# Substitutions in an antibody Fv directed at an HTH DNA-binding domain-containing protein

Target, an HTH DNA-binding domain-containing protein: MTNNNADNFYIERAKWLDYVHARRDFTHAEFRVAYFIVSKINPTDDCMWYSVKRIAKETPASLATVEKTIAKLDACRLILIGKRKIGRQTLDTYAFRMPLDAEDQAFKAEKKKRKKTGGRKRRVSKSEIRRVSKNET

Starting Fv, with heavy (HC) and light (LC) chains each numbered sequentially: VH: EVQLVESGGGLVQPGGSLRLSCAASGFTLSSYSMSWVRQAPGKGLEWVANIFASSGDTYYLDSLKGRFTISRDNAKNSLYLQMNSLRAEDTAVYYCARPLYGGMRGFDPWGQGTLVTVSS VL: DIQMTQSPSSLSASVGDRVTITCRASQGIRYNLAWYQQKPGKAPKLLLYAASTLQSGVPSRFSGSGSGTDFTLTISSLQPEDFATYYCQQVFDIPYTFGQGTKVEIK

Predicted starting complex, target first:
């Protein structure tokens, strides 16, 4: 992964969007939210810090869809969630991250394993998604 | 190639002032957040200050607030640390470093460091 | 502020050994953790970010794991060039605090 300049940023962002677009576990609405989030990141700002409310308004998407999308992206380690203090306020910040080849292969193998078990697709439950996210706090 | 080169370190008496410089090459400094990190002799790394790329907001380690000022000069592609009211505990090697994605992808690159010694 | 505590403070190891260094945050930092290697007289070098992502040019014998408060750096087979001091850094919330360091010495 090279960090040479702004040109590499736009190439990486395009690859990230293609990856998320190809995944079957994101809905059309969730992809629209993911697109909006990374479209507001640029090399100058290093990240974006729109509130969930503002993301919902400007995508547009429901608040629930935005929160669910952020949680899914975080669980897949496709975004980095940080903090920024502005005056007395603390805002969440978002940056994109392409998963490692090993992580991507493990995810695809897990998906294939679920398909092979007679077509019963085990949905990742809310508790499993939240447990992964909570382990980071 | 991407490089950071610090200068301006030296010996200074307590209560004195010193201005450190960090020249960037291979990238546009104003397009990135920038940090100063210091290391007292034989000790660990201590983050000092940050300036954010687009907003220009500055943040400091609380104990240094009011004494140190981070700034940049886009025309010279350079970062600065103005250090005032220096104390013996400010003796350290001072590094400039580039936080990637606000630091979320770590700090890379680092300069070679410049030594500041505060002694009578 | 978020304190970062590394363990051990130092260790002795032989070439070929598996080395494990831990880092604990005083509060949850998600996976916003970087690892650095520093050799005497040199600047720190970024090894890993996002807890487990190798920086470009870093050998695959380095690996990282963890999230939340507990993190691990592993060197699977120690090489002569790996004798150095290692630092973790949280990058979740400013100030971006470092651990106190772990010195890895030749046995």
């Amino acid at each position: 992964m090279t960090n040479n300049n702004a040109d590499n940023f736009y190439i990486e962002r395009a690859k990230w969007l293609d990856y998320v677009h190809a995944r079957r576990d994101f809905t059309h609405a969730e992809f629209r939210v993911a697109y909006f989030i990374v479209s507001k990141i640029n090399p100058t700002d290093d990240c974006m810090w729109y509130s969930v409310k503002r993301i919902a308004k400007e995508t547009p998407a429901s608040l629930a869809t935005v929160e669910k999308t952020i949680a899914k992206l975080d669980a897949c380690r496709l975004i980095l969630i940080g903090k920024r203090k502005i005056g007395r306020q603390t805002l969440d910040t978002y940056a994109f991250r392409m998963p490692l080849d090993a992580e991507d292969q493990a995810f695809k193998a897990e998906k294939k394993k679920r398909k092979k078990t007679g077509g019963r697709k085990r949905r990742v439950s809310k508790s499993e998604i939240r447990r992964v996210s909570k382990n980071e706090t | 190639e991407v490089q950071l080169v610090e200068s301006g370190g030296g010996l200074v008496q307590p209560g004195g002032s010193l201005r450190l410089s960090c020249a960037a090459s291979g990238f546009t400094l104003s397009s990135y957040s920038m940090s100063w990190v210091r290391q007292a002799p034989g000790k660990g790394l201590e983050w000092v200050a940050n300036i954010f790329a687009s907003s220009g907001d500055t943040y400091y380690l609380d104990s240094l607030k009011g004494r140190f000022t981070i700034s940049r000069d886009n025309a010279k592609n350079s970062l600065y640390l103005q250090m005032n009211s220096l104390r013996a505990e400010d003796t350290a090697v001072y590094y400039c470093a580039r936080p990637l994605y606000g630091g979320m992808r770590g700090f890379d690159p680092w300069g070679q460091g410049t030594l500041v010694t505060v002694s009578s | 502020d978020i304190q970062m505590t590394q363990s051990p403070s130092s260790l002795s190891a032989s070439v070929g050994d598996r080395v494990t260094i831990t880092c604990r945050a005083s509060q949850g930092i998600r996976y916003n953790l970087a690892w650095y290697q520093q050799k005497p007289g040199k600047a720190p070098k970024l090894l890993l970010y996002a807890a487990s992502t190798l920086q470009s040019g870093v050998p695959s014998r380095f690996s990282g794991s963890g999230s939340g408060t507990d993190f691990t750096l592993t060197i699977s087979s120690l090489q002569p060039e790996d004798f150095a001091t290692y630092y973790c850094q949280q990058v979740f919330d400013i100030p971006y605090t470092f651990g106190q360091g772990t010195k890895v010495e030749i046995k």

All structures and binding effects described here were computed, and none was measured.

## 1. HC Y101→V and LC G28→I

The variant combining HC Y101→V in CDR-H3 with LC G28→I in CDR-L1 came out level with its parent, the starting design, in the prediction. The tyrosine had lain against target F9, D46, A95 and F96, whereas the shorter valine reached only D46 and C47. Nearby, HC R105 switched its salt bridge from target E12 to D46. LC position 28 made no lasting contact as either residue. The aromatic contacts may have been dispensable, or other changes may have offset their loss. Neither substitution was carried forward.

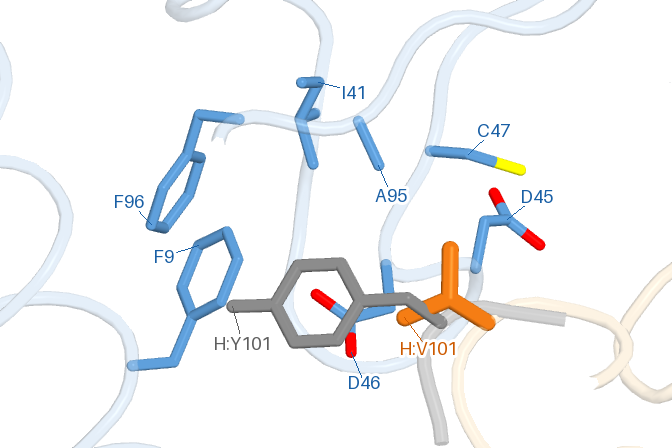
HC Y101→V near target F9, D46, C47, A95 and F96, with the old side chain in gray, the new one in orange and target residues in blue. Only one of the repeated predictions is pictured each time, with dashes for its possible hydrogen bonds; the text goes by what most predictions agree on, which may be fewer bonds.

## 2. HC S54→M and LC Y31→H

With HC S54→M in CDR-H2 and LC Y31→H in CDR-L1, the design came out behind in the prediction. The serine had hydrogen-bonded to D45 in a target loop; methionine, lacking a hydroxyl, rested against T44 instead. The tyrosine had contacted target R77 and L80 and hydrogen-bonded to the I79 backbone, while histidine kept only the R77 contact. Either loss could have contributed, and the parent was retained.

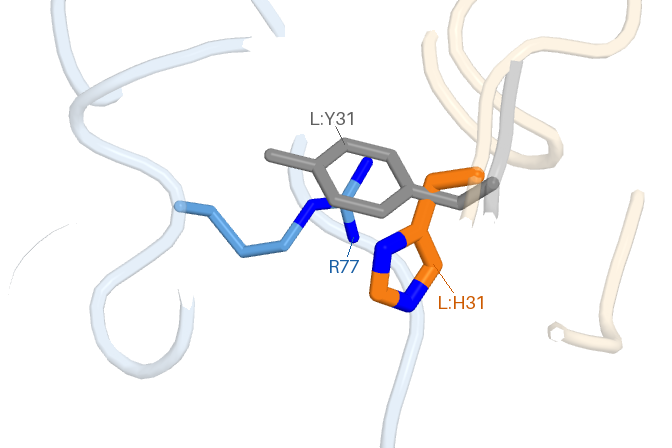
LC Y31→H beside target R77, with the old binder superimposed on the new pose.

## 3. HC S55→T

HC S55→T, in CDR-H2, left the prediction essentially unchanged. The serine had formed a hydrogen bond with R84 on a target strand. Threonine also carries a hydroxyl, but it held no persistent contact, perhaps because its methyl group favored another orientation. That hydrogen bond therefore appeared to contribute little. The substitution was not adopted.

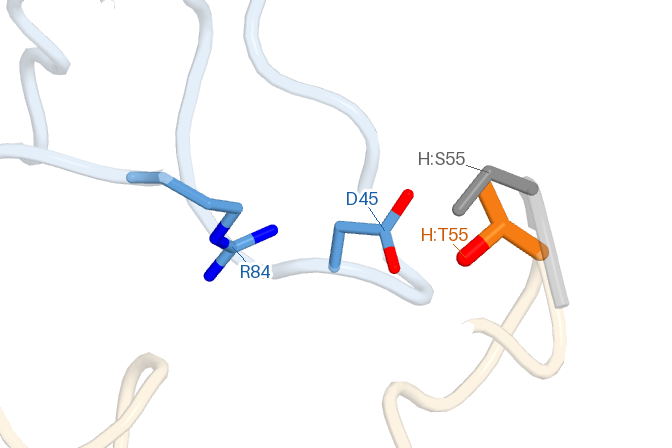
HC S55→T with target D45 and R84.

## 4. LC R30→Y

The CDR-L1 substitution LC R30→Y put the variant far behind in the prediction. In the parent, the arginine formed a salt bridge with D74 on a target helix and lay against I81 on a nearby strand. The variant could not be placed reliably on the target, so its contacts were unknown. Arginine offers a flexible aliphatic stem ending in a positive charge, and a neutral ring probably could not serve both target residues in the same way. The arginine stayed.

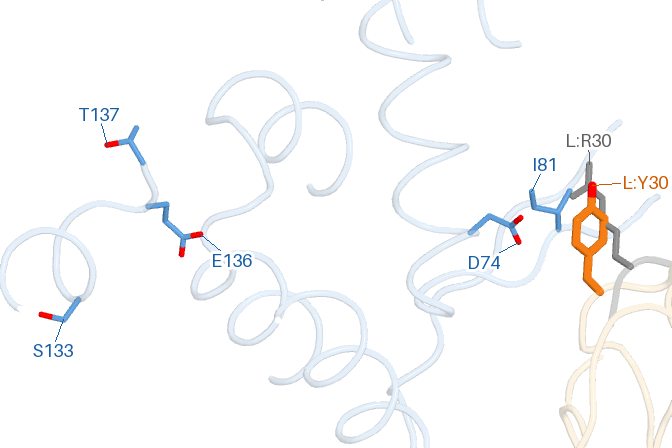
LC R30→Y with target residues including D74 and I81.

## 5. LC Q55→N and LC F92→E

A variant carrying LC Q55→N in CDR-L2 and LC F92→E in CDR-L3 came out far behind in the prediction, with no dependable binding orientation. The glutamine had made no regular contact with the target. The phenylalanine had covered target G82 and K83, and its backbone had hydrogen-bonded to that of K83. A glycine leaves a strand's surface open to a flat ring, and putting a carboxylate there could be costly. This made LC F92→E the likelier cause, although it was not tested alone. Both substitutions were discarded.

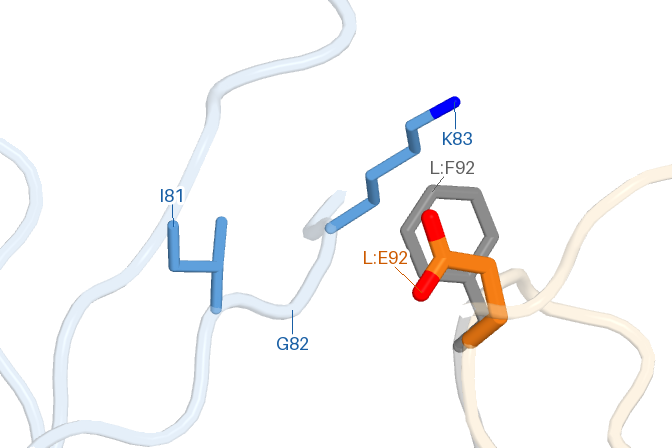
LC F92→E alongside target I81, G82 and K83.

## 6. HC D57→S

On its own, HC D57→S in CDR-H2 sent the design far behind in the prediction. The aspartate had no stable target contact in the parent, and the variant's pose was too uncertain to interpret, so the contacts did not explain the result. A negative charge near target R84 may have been useful, or the aspartate may have supported the shape of its own loop. It was kept.

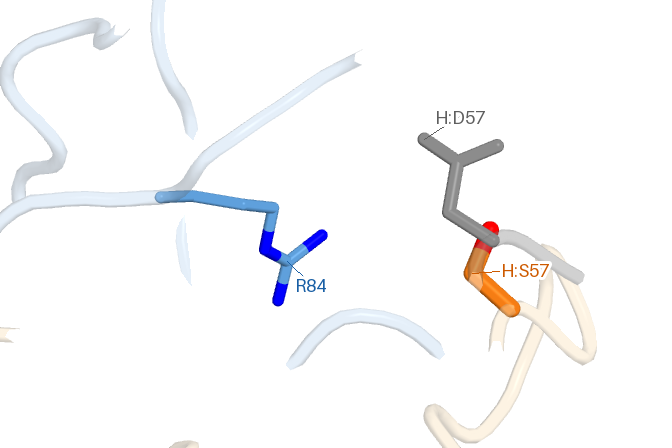
HC D57→S near target R84.

## 7. LC Y31→D

The prediction placed LC Y31→D roughly even with the parent. The CDR-L1 tyrosine's contacts with target R77, L80 and the I79 backbone gave way to salt bridges from the aspartate to target R77 and R97, both in loops. LC A50 came into contact with target L80, while LC T53 lost its hydrogen bond to R97. Charge pairing apparently made up for the lost ring without adding a net benefit, and the parent remained in place.

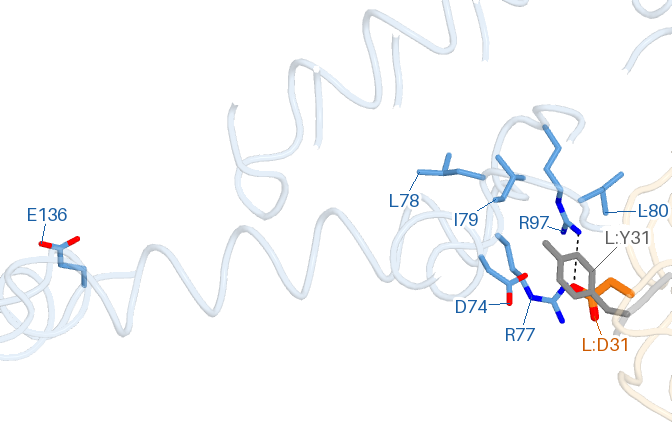
LC Y31→D among target residues including R77, I79, L80 and R97.

## 8. HC S33→K and LC A51→Q

Pairing HC S33→K in CDR-H1 with LC A51→Q in CDR-L2 produced a variant that came out far behind in the prediction. The serine had only grazed target D46, and the alanine had made no consistent contact. No trustworthy complex emerged, leaving the cause unresolved. Both substitutions replaced a small side chain with a long one, which may have crowded the interface or disturbed the binder's loops. Neither was retained.

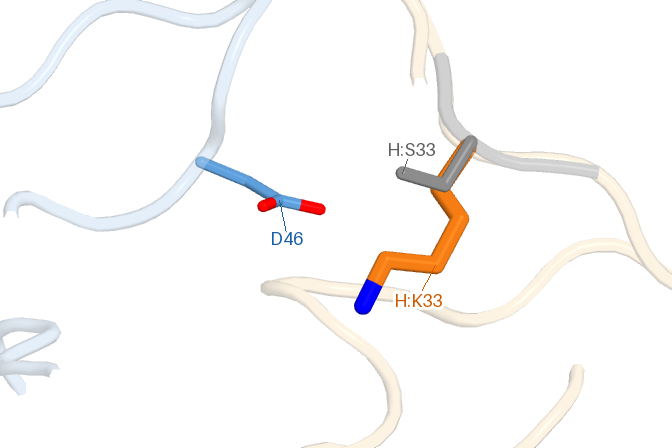
HC S33→K near target D46.

## 9. HC Y32→K

HC Y32→K, in CDR-H1, came out ahead in the prediction. The tyrosine had made only glancing contact with target N3, N4, N5 and D46. Lysine lay against N5, donated a hydrogen bond to the P43 backbone and formed a salt bridge with D46. Elsewhere, LC A50 gained contact with target L80. A flexible, positively charged side chain plausibly suited this acidic loop, where it could reach both carboxylate and backbone oxygens. The variant became the new parent.

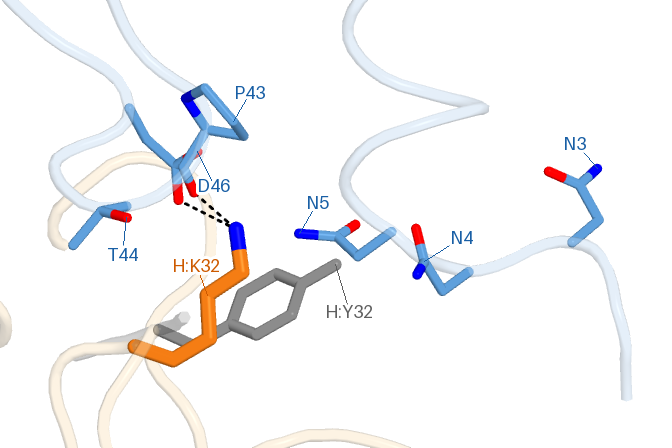
HC Y32→K with target residues including N5, P43 and D46.

## 10. HC F52→E

With HC F52→E in CDR-H2, the variant fell behind its new parent in the prediction. The phenylalanine had rested against target R84. Glutamate kept that contact and added a salt bridge to the same arginine, while LC A50 lost contact with target L80. An aromatic face can engage arginine through stacking or cation–π attraction, and this may have been worth more than an ion pair that must compete with water. The phenylalanine was kept.

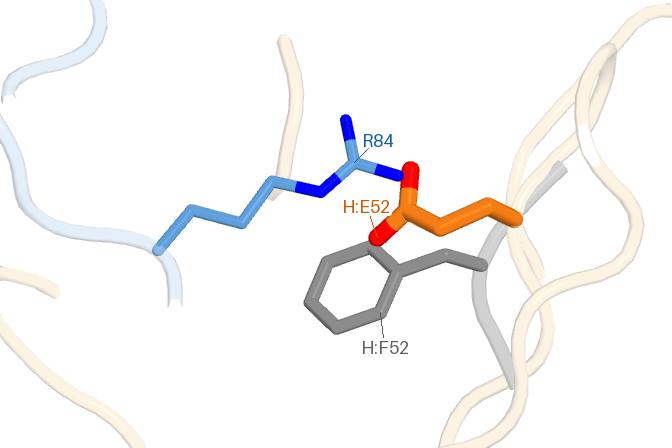
HC F52→E beside target R84.

## 11. HC R105→K

The CDR-H3 substitution HC R105→K came out neither ahead nor behind in the prediction. Arginine had formed a salt bridge with E12 on a target helix and a hydrogen bond to the backbone of F96 on a strand. Lysine made neither and lay against target L80 instead. LC A50 lost its L80 contact, and the LC I94 backbone gained a hydrogen bond to target K85. The arginine's polar interactions thus seemed replaceable, but the exchange brought no advantage and was not carried forward.

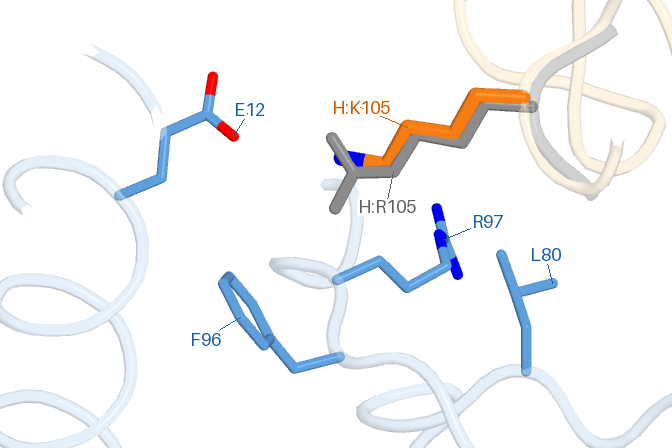
HC R105→K with target E12, L80, F96 and R97.

## 12. LC Y96→Q

LC Y96→Q, in CDR-L3, finished about level with the parent in the prediction. The tyrosine had only brushed target K83, and glutamine made no sustained contact. Hydrogen bonds appeared from HC S55 to target R84 and from the LC I94 backbone to target K85, while LC A50 lost contact with target L80. The ring seemed peripheral to recognition, and the parent was left unchanged.

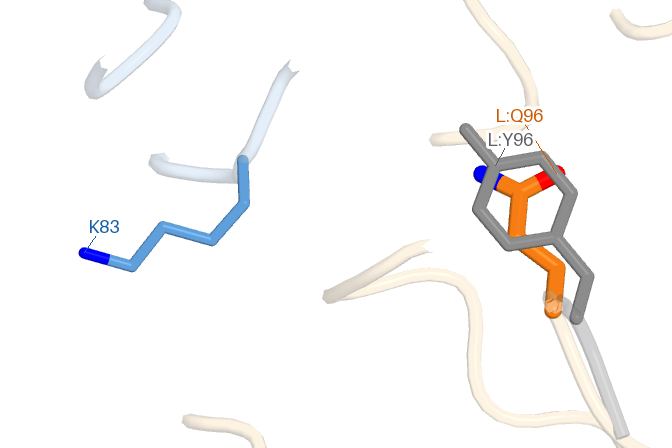
LC Y96→Q near target K83.

## 13. HC R105→H

Introducing HC R105→H moved the design ahead in the prediction. Histidine preserved the arginine's hydrogen bond to the target F96 backbone but gave up the salt bridge with E12. Since lysine had also lost that bridge without a net penalty, the ion pair appeared unnecessary. The contacts alone did not explain the gain, although a compact, largely neutral donor might reach the backbone with less cost in flexibility and desolvation. This variant, which also carried HC K32, became the parent.

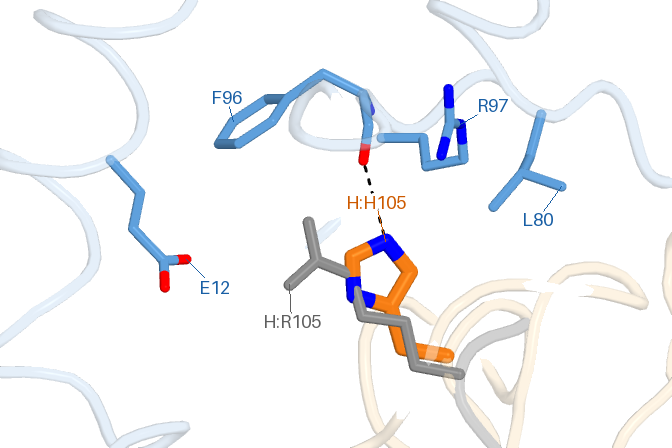
HC R105→H with target E12, L80, F96 and R97.

## 14. HC Y59→D and LC S52→G

Together, HC Y59→D in CDR-H2 and LC S52→G in CDR-L2 came out ahead in the prediction. The tyrosine had lain against target K85 and hydrogen-bonded to its backbone, and the serine had lightly touched target R77 and L100. Neither replacement maintained a target contact. The new interactions arose elsewhere: HC D57 formed a salt bridge with target R84, and the HC G102 backbone hydrogen-bonded to target D46.

The smaller side chains may have allowed the Fv to settle differently, though neither substitution could be credited individually. The new role of HC D57 was consistent with the earlier cost of replacing it. Both substitutions passed into the next parent.

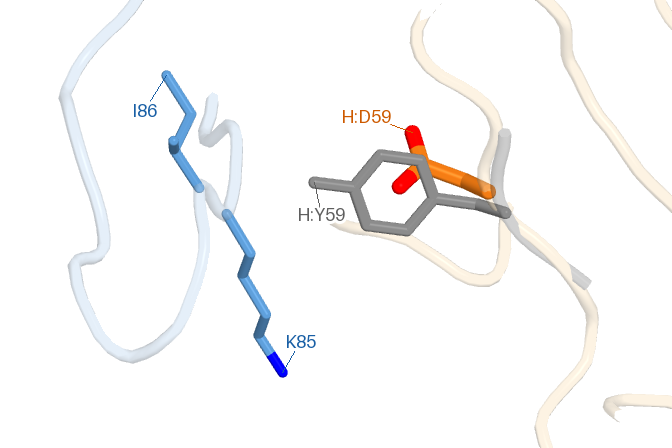
HC Y59→D near target K85 and I86.

## 15. HC S31→N and HC G102→D

The variant with HC S31→N in CDR-H1 and HC G102→D in CDR-H3 came out behind in the prediction. HC position 31 only skimmed target P43 and T44, whether as serine or asparagine. At HC position 102, the glycine's backbone hydrogen bond to target D46 gave way to a salt bridge with R84, and HC D57 lost its own bridge to that arginine. The new aspartate thus seemed to displace an existing partner while bringing negative charge near an acidic loop. This was a plausible but unisolated cause, and both substitutions were dropped.

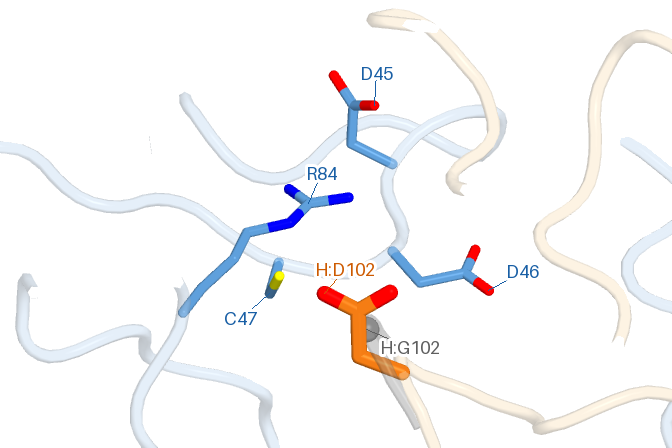
HC G102→D with target D45, D46, C47 and R84.

## 16. HC K32→Y and LC F92→W

Combining the reversion HC K32→Y with LC F92→W left the variant behind in the prediction. The lysine's hydrogen bond to the target P43 backbone was replaced by tyrosine contact with D45. Tryptophan still covered target G82 and K83, but lacked the phenylalanine's I81 contact and backbone hydrogen bond to K83.

The surrounding interface also shifted. HC M104 reached target G82, and LC Y31 gained contact and a hydrogen bond with target D74. Meanwhile, HC Y101 lost target F96, HC G102 lost its bond to target D46, and LC R30 lost target I81. The earlier benefit of lysine suggested that the reversion contributed, but the larger ring may also have done so. The parent was retained.

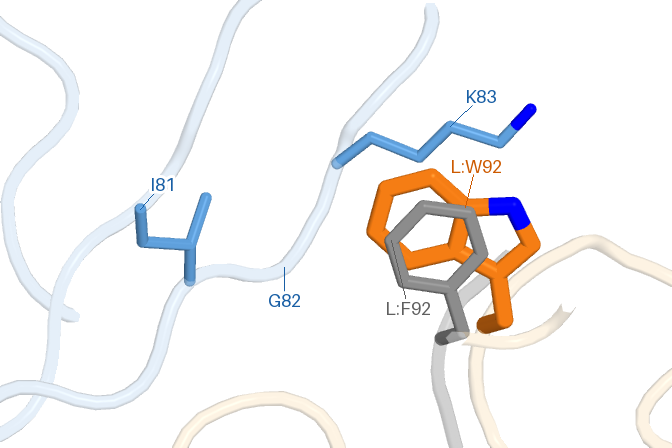
LC F92→W alongside target I81, G82 and K83.

## The resulting design

The best design was variant 14, which carried HC Y32→K, HC Y59→D, HC R105→H and LC S52→G. It came out far ahead of the starting Fv in the prediction, with a confidently modelled interface.

Final sequence: VH: EVQLVESGGGLVQPGGSLRLSCAASGFTLSSKSMSWVRQAPGKGLEWVANIFASSGDTDYLDSLKGRFTISRDNAKNSLYLQMNSLRAEDTAVYYCARPLYGGMHGFDPWGQGTLVTVSS VL: DIQMTQSPSSLSASVGDRVTITCRASQGIRYNLAWYQQKPGKAPKLLLYAAGTLQSGVPSRFSGSGSGTDFTLTISSLQPEDFATYYCQQVFDIPYTFGQGTKVEIK

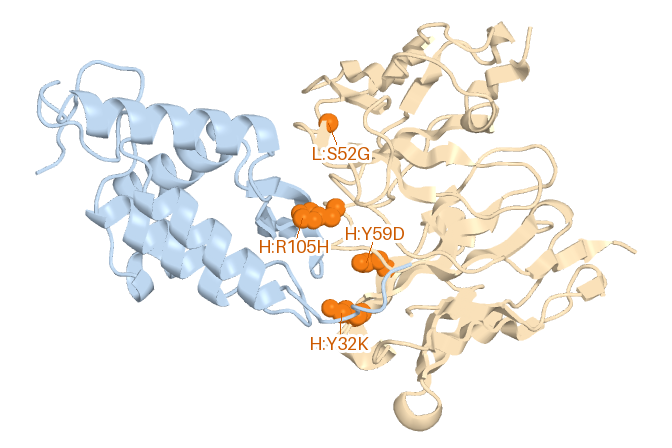
The whole final complex, with the target in pale blue, the binder in pale orange and side chains that differ from the start as orange spheres.

## What the predictions favored for this target

The modelled interface centered on the target strand from I79 to R84. The predictions favored arginine at LC 30, where it paired with target D74 and contacted I81, and phenylalanine at LC 92, over target G82 and K83. Between these, LC N32 hydrogen-bonded to the target I81 backbone. LC 31 accepted either tyrosine against target R77 and L80 or aspartate paired with R77 and R97. Target R84 was best served by an aromatic ring at HC 52 and a carboxylate at HC 57.

The acidic target loop from P43 to C47 favored hydrogen-bond donors. Lysine at HC 32 was preferred to tyrosine, and the retained HC S54 and HC G102 bonded to target D45 and D46, respectively. At the target strand from T93 to F96, histidine was the preferred residue tested at HC 105. HC M104 and HC Y101 supplied nonpolar contact there, although the former was never varied and the latter appeared replaceable.

The predictions argued against removing the charge at LC 30 or HC 57, and against exchanging the HC 52 ring for an acid. Evidence from paired substitutions also counselled caution with glutamate or tryptophan at LC 92, aspartate at HC 102, methionine at HC 54 together with histidine at LC 31, and long side chains at HC 33 together with LC 51. A new salt bridge did not in itself improve predicted binding, particularly when it came at the expense of an existing ring contact or backbone hydrogen bond.